Researcher: The target is a bacterial carrier domain-containing protein: MKDKVIEILKDNRPDIDDVENAELVEDGLLDSFDIVTLVSEFDKAFGISIDGADITPDNFNTVEAIVEMLKKNGAK

The starting nanobody is: QVQLQESGGGLVQAGGSLRLSCTTSGFTPGLYINSWFRQAPGEEREFVGAIINKAWVTDYADSVKGRFTISRDNAKNTFYLQMNSLKTEDTAVYYCARDVLTARGEHEDVWGQGTQVTVSS

Co-folded model of the target and the binder:
């Protein structure tokens, strides 16, 4: 799961260095357009439908936070 | 077809406040972005701010950060731009937009007709 999350992040934002260790939201690396695109890619990749209530700055801030949010929404 | 209509524009003195509304019609499934742009005469259209429907994510241009706030009322199919501490530089036609991600992964947008905001000194 984590490796797939990293792959999707890199495919959508190849300009972000060291994505695994980044503060994606705190450092302003992701905007609203990025997050909508990422939600679509995660839904497709994991066969889920992420709850809009879980789409928050904290849940997209790190790879680890994204992974935990995806697990909460049924990803395996 | 999705349609957007801005309202609430007008004349306001510098330092004042104004709230713009964008009322939407038509159905958009899934997540989409509601955004505000503005265009002053002779200038290119510039991004002001955006909010994702059903989510708690907002973005703002640096020039308006701390002064403008986007909010939504999904029950009314309306989103808002609260503009505080207005400056003459904020004078522009303000447009609301909806950005939708297509099945091919491309962003497509739909625009309102615009509302004039004039900030006098």
């Amino acid at each position: 799961m984590k490796d797939k999350v990293i792959e999707i992040l890199k495919d959508n934002r190849p300009d972000i260095d060291d994505v695994e260790n980044a503060e994606l939201v705190e450092d302003g690396l992701l905007d609203s357009f990025d997050i909508v695109t990422l939600v679509s890619e995660f839904d497709k990749a994991f066969g889920i439908s992420i709850d809009g209530a879980d789409i928050t700055p904290d849940n997209f801030n790190t790879v680890e936070a994204i992974v935990e949010m995806l697990k909460k929404n049924g990803a395996k | 077809q999705v349609q957007l209509q801005e309202s609430g524009g007008g004349l306001v003195q510098a330092g004042g406040s104004l709230r713009l509304s964008c009322t939407t019609s038509g159905f958009t499934p899934g997540l989409y972005i509601n955004s505000w742009f503005r265009q002053a005469p002779g200038e290119e259209r510039e991004f002001v701010g955006a909010i994702i429907n059903k989510a708690w994510v907002t973005d703002y241009a640096d020039s308006v950060k701390g002064r403008f706030t986007i909010s939504r009322d999904n029950a009314k199919n309306t989103f808002y731009l609260q503009m505080n501490s207005l400056k003459t530089e904020d004078t522009a036609v303000y447009y609301c937009a909806r950005d939708v991600l297509t099945a091919r992964g491309e962003h497509e947008d739909v625009w309102g007709q615009g509302t004039q905001v004039t900030v006098s000194s």

Modeller: All structures and binding effects here are predicted by computation, not measured.

Researcher: Numbering sequentially along each chain, is the interaction likely to be reinforced by V57F, in the binder's CDR2?

Modeller: Yes, likely reinforced, and greatly. Valine lies against target S32, I35, I55 and T56. Phenylalanine gives up I55 but also reaches target V25, D31 and P57, while binder L101 picks up target V36. The ring probably fills space that valine cannot. V57F enters the baseline.

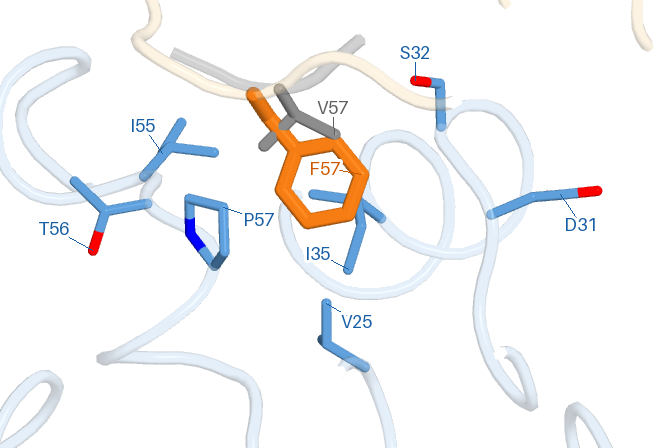
V57F, with the old side chain gray, the new one orange, and target V25, D31, S32, I35, I55, T56 and P57 blue. Each close-up shows one of several predicted models, with close polar atoms joined by dashes; some don't hold up in repeat predictions, and the text doesn't count them.

Researcher: Assess whether the F57T variant is likely to gain or lose affinity.

Modeller: Likely to lose a great deal. No reliable bound arrangement emerges, so there are no new contacts to compare. Small, polar threonine presumably cannot replace the ring against target V25, I35 and P57. Phenylalanine stays.

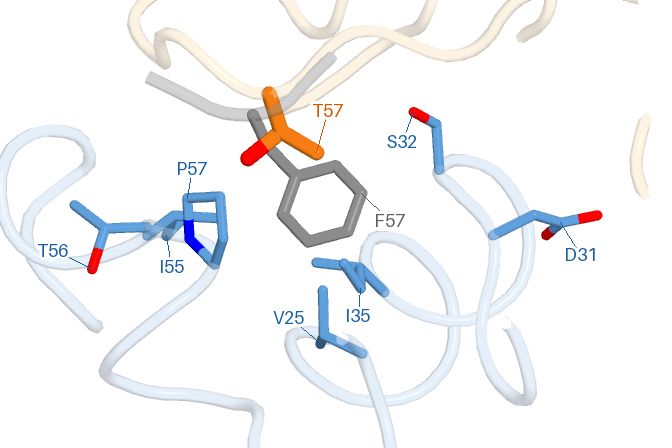
F57T, with target V25, D31, S32, I35, I55, T56 and P57.

Researcher: What is the expected affinity change for I33V, in CDR1?

Modeller: An increase. Both side chains rest against target S32, F33 and V36, so the contacts don't explain the gain. Valine, a carbon smaller, may fit the same space with less crowding. I33V is carried forward.

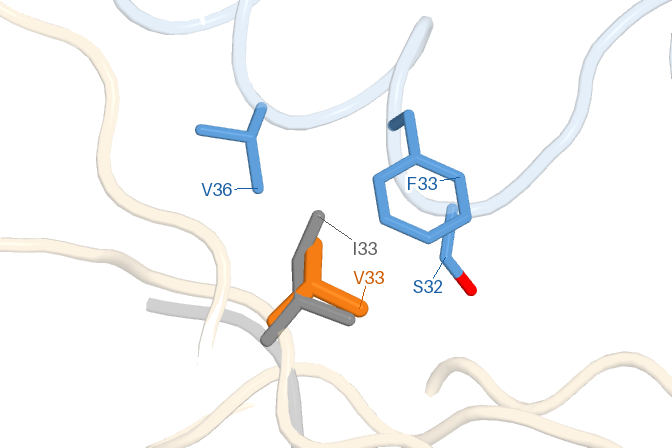
I33V, with target S32, F33 and V36.

Researcher: Predict the consequence of D59F, in CDR2, for target engagement.

Modeller: Probably weaker engagement. Aspartate sits against target D31 and S32 and hydrogen-bonds to S32, including its backbone. Phenylalanine touches the same residues but cannot form those bonds. Nearby packing also shifts, with binder V33 losing target V36 and binder F47 losing target F33. The bonds seem worth the cost of a negative charge near target D31, and the baseline keeps D59.

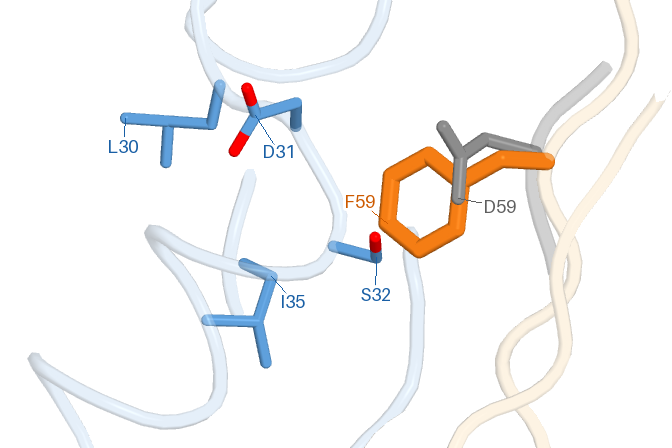
D59F, with target L30, D31, S32 and I35.

Researcher: How's predicted binding affected by Y32W, in CDR1?

Modeller: Negatively. Tyrosine and tryptophan both only graze target V36, which leaves the loss unexplained. The larger ring might disturb the binder's own loop. The edit is dropped.

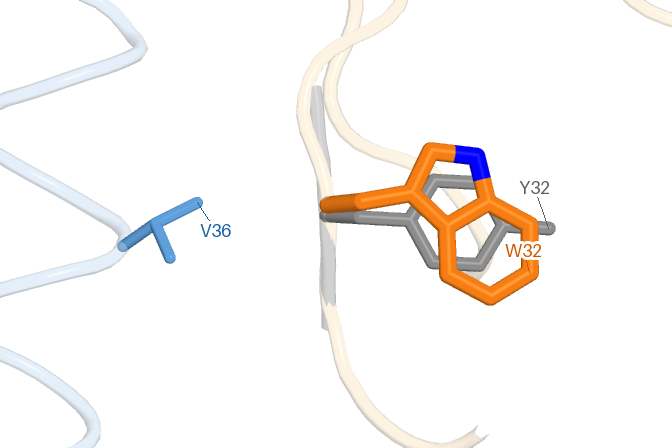
Y32W, with target V36.

Researcher: Is the interaction likely to be reinforced by I52Y, in CDR2?

Modeller: No, likely undermined, and severely. Isoleucine nestles against S32, I35 and V36 on a target helix, while the tyrosine variant has no dependable placement. A long ring with a polar tip is probably too much for that spot. The baseline keeps I52.

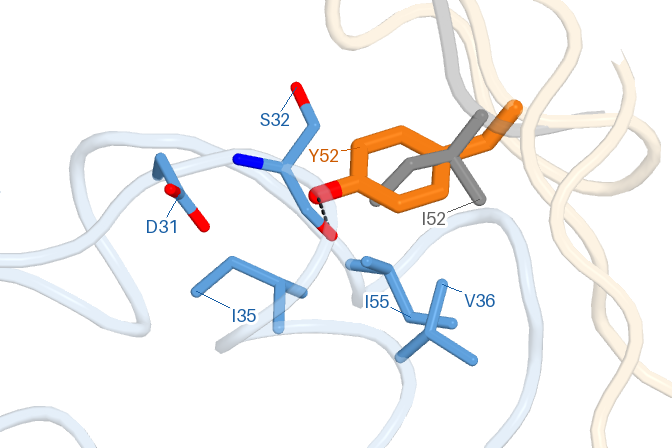
I52Y, with target D31, S32, I35, V36 and I55.

Researcher: Assess whether the D59V variant is likely to gain or lose affinity.

Modeller: Likely to lose it heavily. Valine only brushes target S32, and binder V33 and F47 again lose target V36 and F33, respectively. Like phenylalanine, it forfeits the hydrogen bonds, but it also gives up the local packing, which may be why it fares worse still. Aspartate stays.

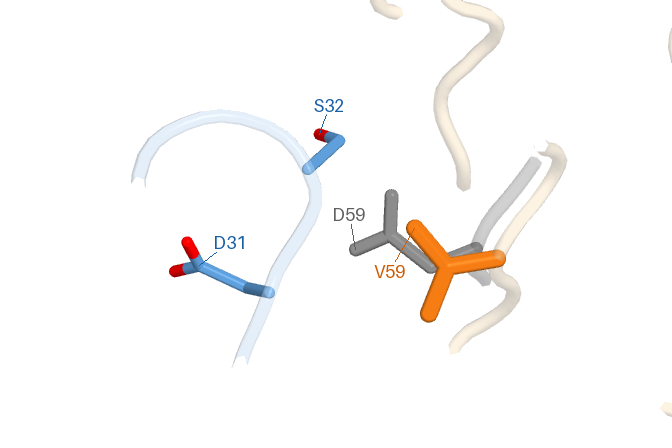
D59V, with target D31 and S32.

Researcher: What is the expected affinity change for W56P, in CDR2?

Modeller: An increase. Tryptophan touches target A53, and its backbone hydrogen-bonds to that of target I55. Proline lacks that bond but lies against target A53 and T56. Its ring restricts the backbone and may hold the loop in a shape that suits this surface. W56P joins the baseline.

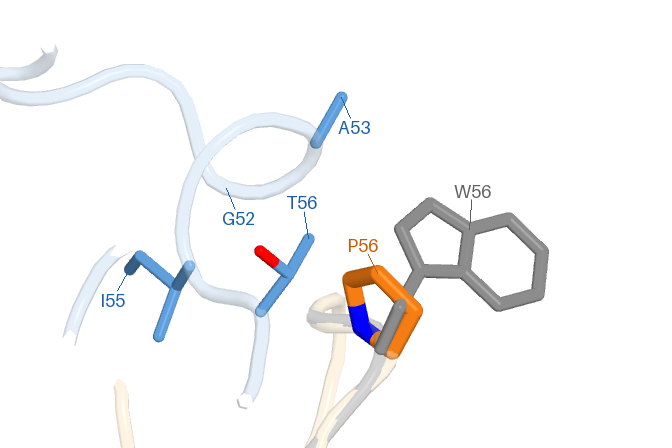
W56P, with target G52, A53, I55 and T56.

Researcher: Predict the consequence of D99Y, in CDR3, for target engagement.

Modeller: Probably no change. Either residue contacts target F33. With tyrosine, binder H107 loses its contact with that ring and its hydrogen bond to target T37, so any benefit from the added bulk may be cancelled. The baseline is unchanged.

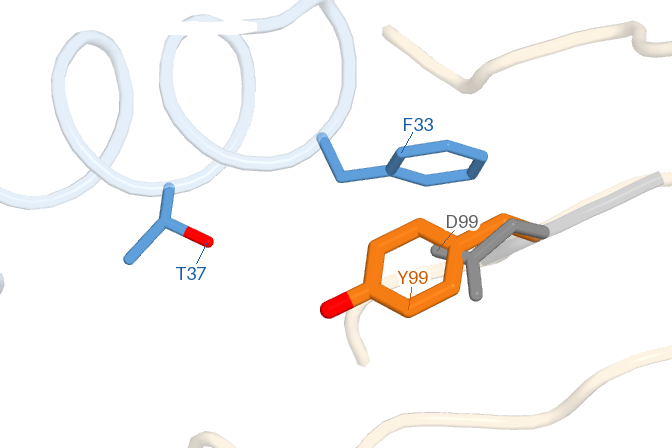
D99Y, with target F33 and T37.

Researcher: How's predicted binding affected by L101R, in CDR3?

Modeller: Negatively. Leucine leans on target V36. Arginine instead meets target F33 and T37 and forms a salt bridge with target D34. Meanwhile, binder V33 loses target V36, and binder H107 its bond to target T37. Charged groups give up water to pair, so the bridge may not repay the lost contacts. Leucine stays.

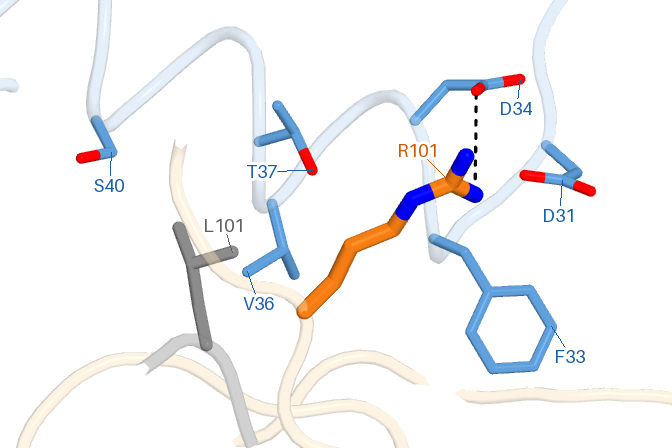
L101R, with target D31, F33, D34, V36, T37 and S40.

Researcher: Is the interaction likely to be reinforced by Y32L?

Modeller: No, likely undermined. Tyrosine's faint touch on target V36 gives way to no lasting contact, which seems too little to explain the result. Since larger and smaller replacements both lose ground, tyrosine may be supporting the shape of CDR1. It remains in the baseline.

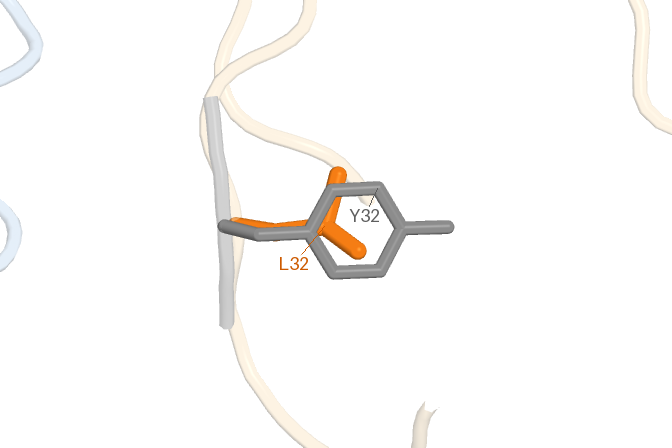
Y32L, with no target residue near enough to be drawn.

Researcher: Assess whether the L101Y variant is likely to gain or lose affinity.

Modeller: Likely neither; affinity probably holds. Tyrosine trades leucine's contact with target V36 for packing against target T37 and S40 and a hydrogen bond to target E41. It looks like an even exchange, and the edit isn't kept.

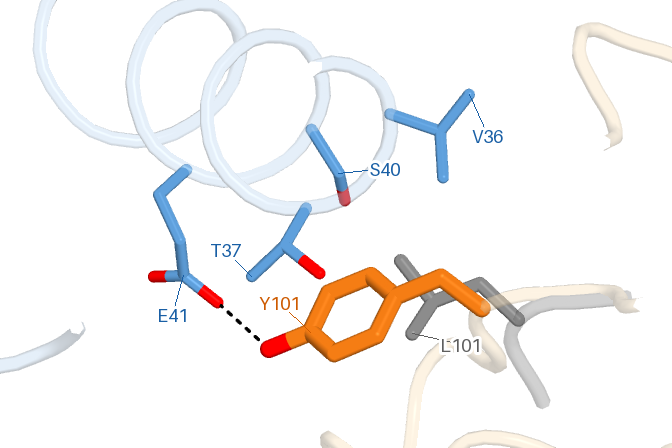
L101Y, with target V36, T37, S40 and E41.

Researcher: What is the expected affinity change for a round combining P56F, F57N and D99E?

Modeller: A large decrease. In the baseline, P56 meets target A53 and T56, F57 covers the patch around target V25 and I35, and D99 touches target F33. The variant has no trustworthy bound structure. Losing the ring at binder position 57 is a plausible cause, given F57T, but this round cannot separate the edits. None is kept.

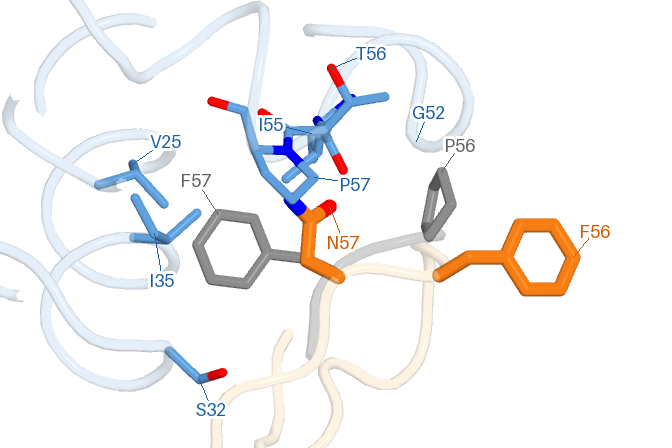
F57N and P56F, laid onto the earlier design's pose, with target V25, S32, I35, G52, I55, T56 and P57.

Researcher: Predict the consequence for target engagement of L31H in CDR1, together with D99A and H107F in CDR3.

Modeller: Probably stronger engagement. Binder position 31 moves from target V39 to target I55, and alanine at 99 keeps the contact with target F33. Phenylalanine at 107 also keeps F33, exchanging histidine's hydrogen bond to target T37 for contact with target V36. A less polar CDR3 may suit these hydrophobic helix residues, though no single edit can take the credit. All three enter the baseline.

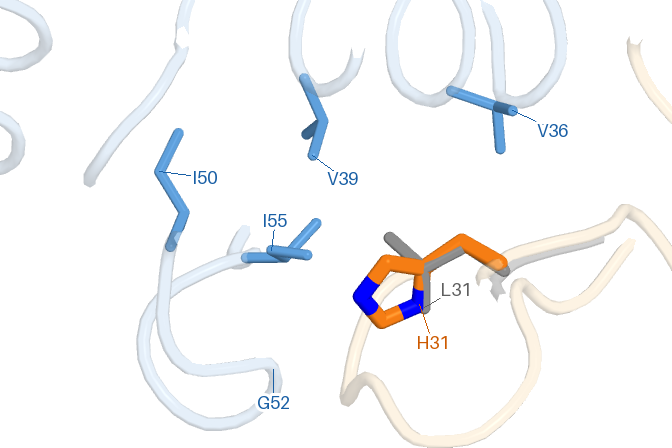
L31H, with target V36, V39, I50, G52 and I55.

Researcher: How's predicted binding affected by H31P and P56D, plus G105R in CDR3?

Modeller: Very negatively. Histidine's packing against target I55 gives way to proline skimming target V36 and V39. Aspartate at 56 regains the backbone bond to target I55 but loses the packing against target A53, I55 and T56. Where glycine had no stable contact, arginine hydrogen-bonds to target N12 and forms a salt bridge with target E41. These polar links apparently cannot offset the lost packing or a change in loop shape, but the blame can't be assigned to one edit. The baseline stands.

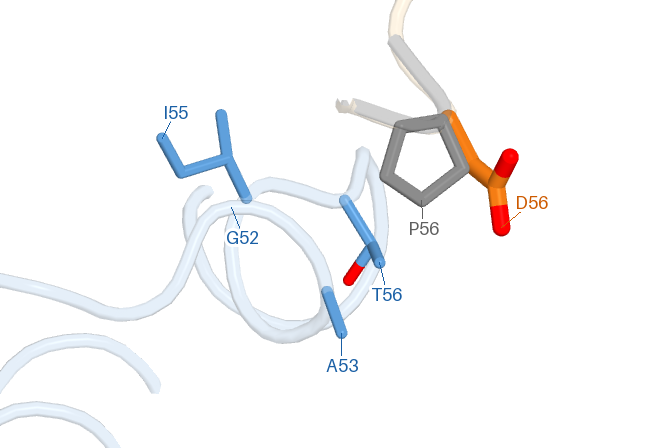
P56D, with target G52, A53, I55 and T56.

Researcher: Is the interaction likely to be reinforced by Y32R?

Modeller: No, likely undermined by a wide margin. Tyrosine hardly reaches target V36, yet the arginine variant cannot be placed on the target with any certainty. That again suggests a structural role for tyrosine, one that a flexible, charged side chain fills especially poorly. The edit is dropped.

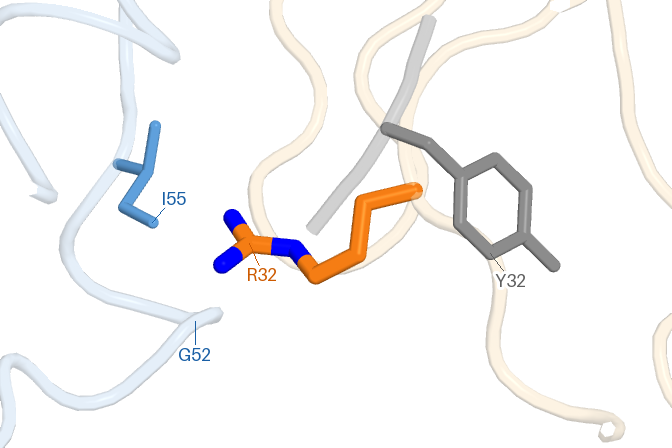
Y32R, laid onto the earlier design's pose, with target G52 and I55.

Researcher: Assess whether a variant with H31L in CDR1, and K54L and P56D in CDR2, is likely to gain or lose affinity.

Modeller: Likely to lose a lot. Leucine at 31 keeps target I55 and adds target V39, while either residue at 54 only grazes target G52 and A53. Aspartate at 56 again replaces proline's packing with the backbone bond to target I55. Binder F57 gains target D31, but binder D59 loses packing and a hydrogen bond with target S32. P56D is now common to two large losses, which makes it a suspect, although it is never tested alone. None of these edits is kept.

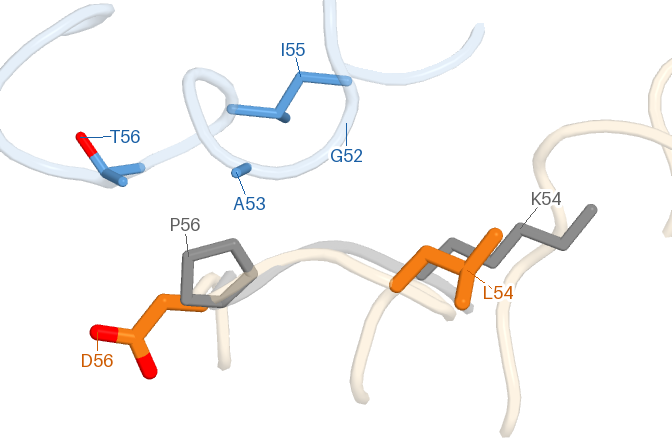
P56D and K54L, with target G52, A53, I55 and T56.

Researcher: Which design ranks best overall?

Modeller: The one carrying L31H, I33V, W56P, V57F, D99A and H107F. It ranks far above the start in predicted binding, and its interface is modelled with confidence. Its sequence is: QVQLQESGGGLVQAGGSLRLSCTTSGFTPGHYVNSWFRQAPGEEREFVGAIINKAPFTDYADSVKGRFTISRDNAKNTFYLQMNSLKTEDTAVYYCARAVLTARGEFEDVWGQGTQVTVSS

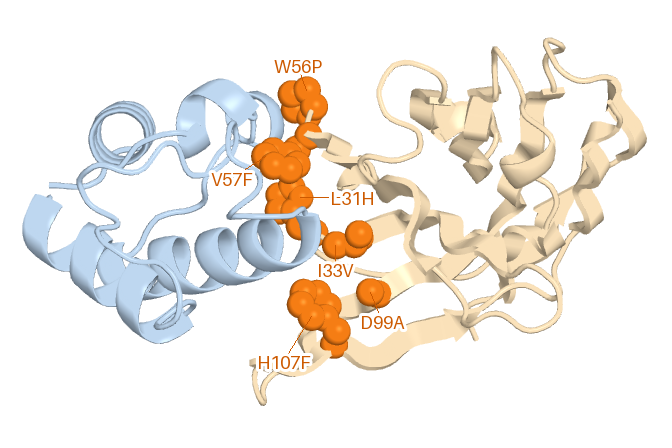
The whole final complex, with the target pale blue, the binder pale orange and the side chains that differ from the start as orange spheres.

Researcher: What does this target want from a binder?

Modeller: The predictions favor closely fitted, mostly hydrophobic packing, much of it from CDR2. They prefer phenylalanine at binder position 57, spanning target V25, I35 and P57, isoleucine at 52 against target I35 and V36, and proline at 56 along target A53, I55 and T56. Aspartate at binder position 59 supplies the polar anchor to target S32, despite the like charge nearby.

Around target F33 and V36, they favor a compact valine at binder position 33. Alanine at 99 and phenylalanine at 107 are supported as a set with histidine at 31, which meets target I55. Binder position 101 accepts leucine or tyrosine, while 32 does best as tyrosine even though it scarcely touches the target.

They argue against a small polar residue at binder position 57, a bulky ring at 52, hydrophobic replacements at 59, arginine at 32 or 101 and, less certainly, aspartate at 56. In these variants, trading established packing for a new salt bridge or hydrogen bond brings no predicted gain.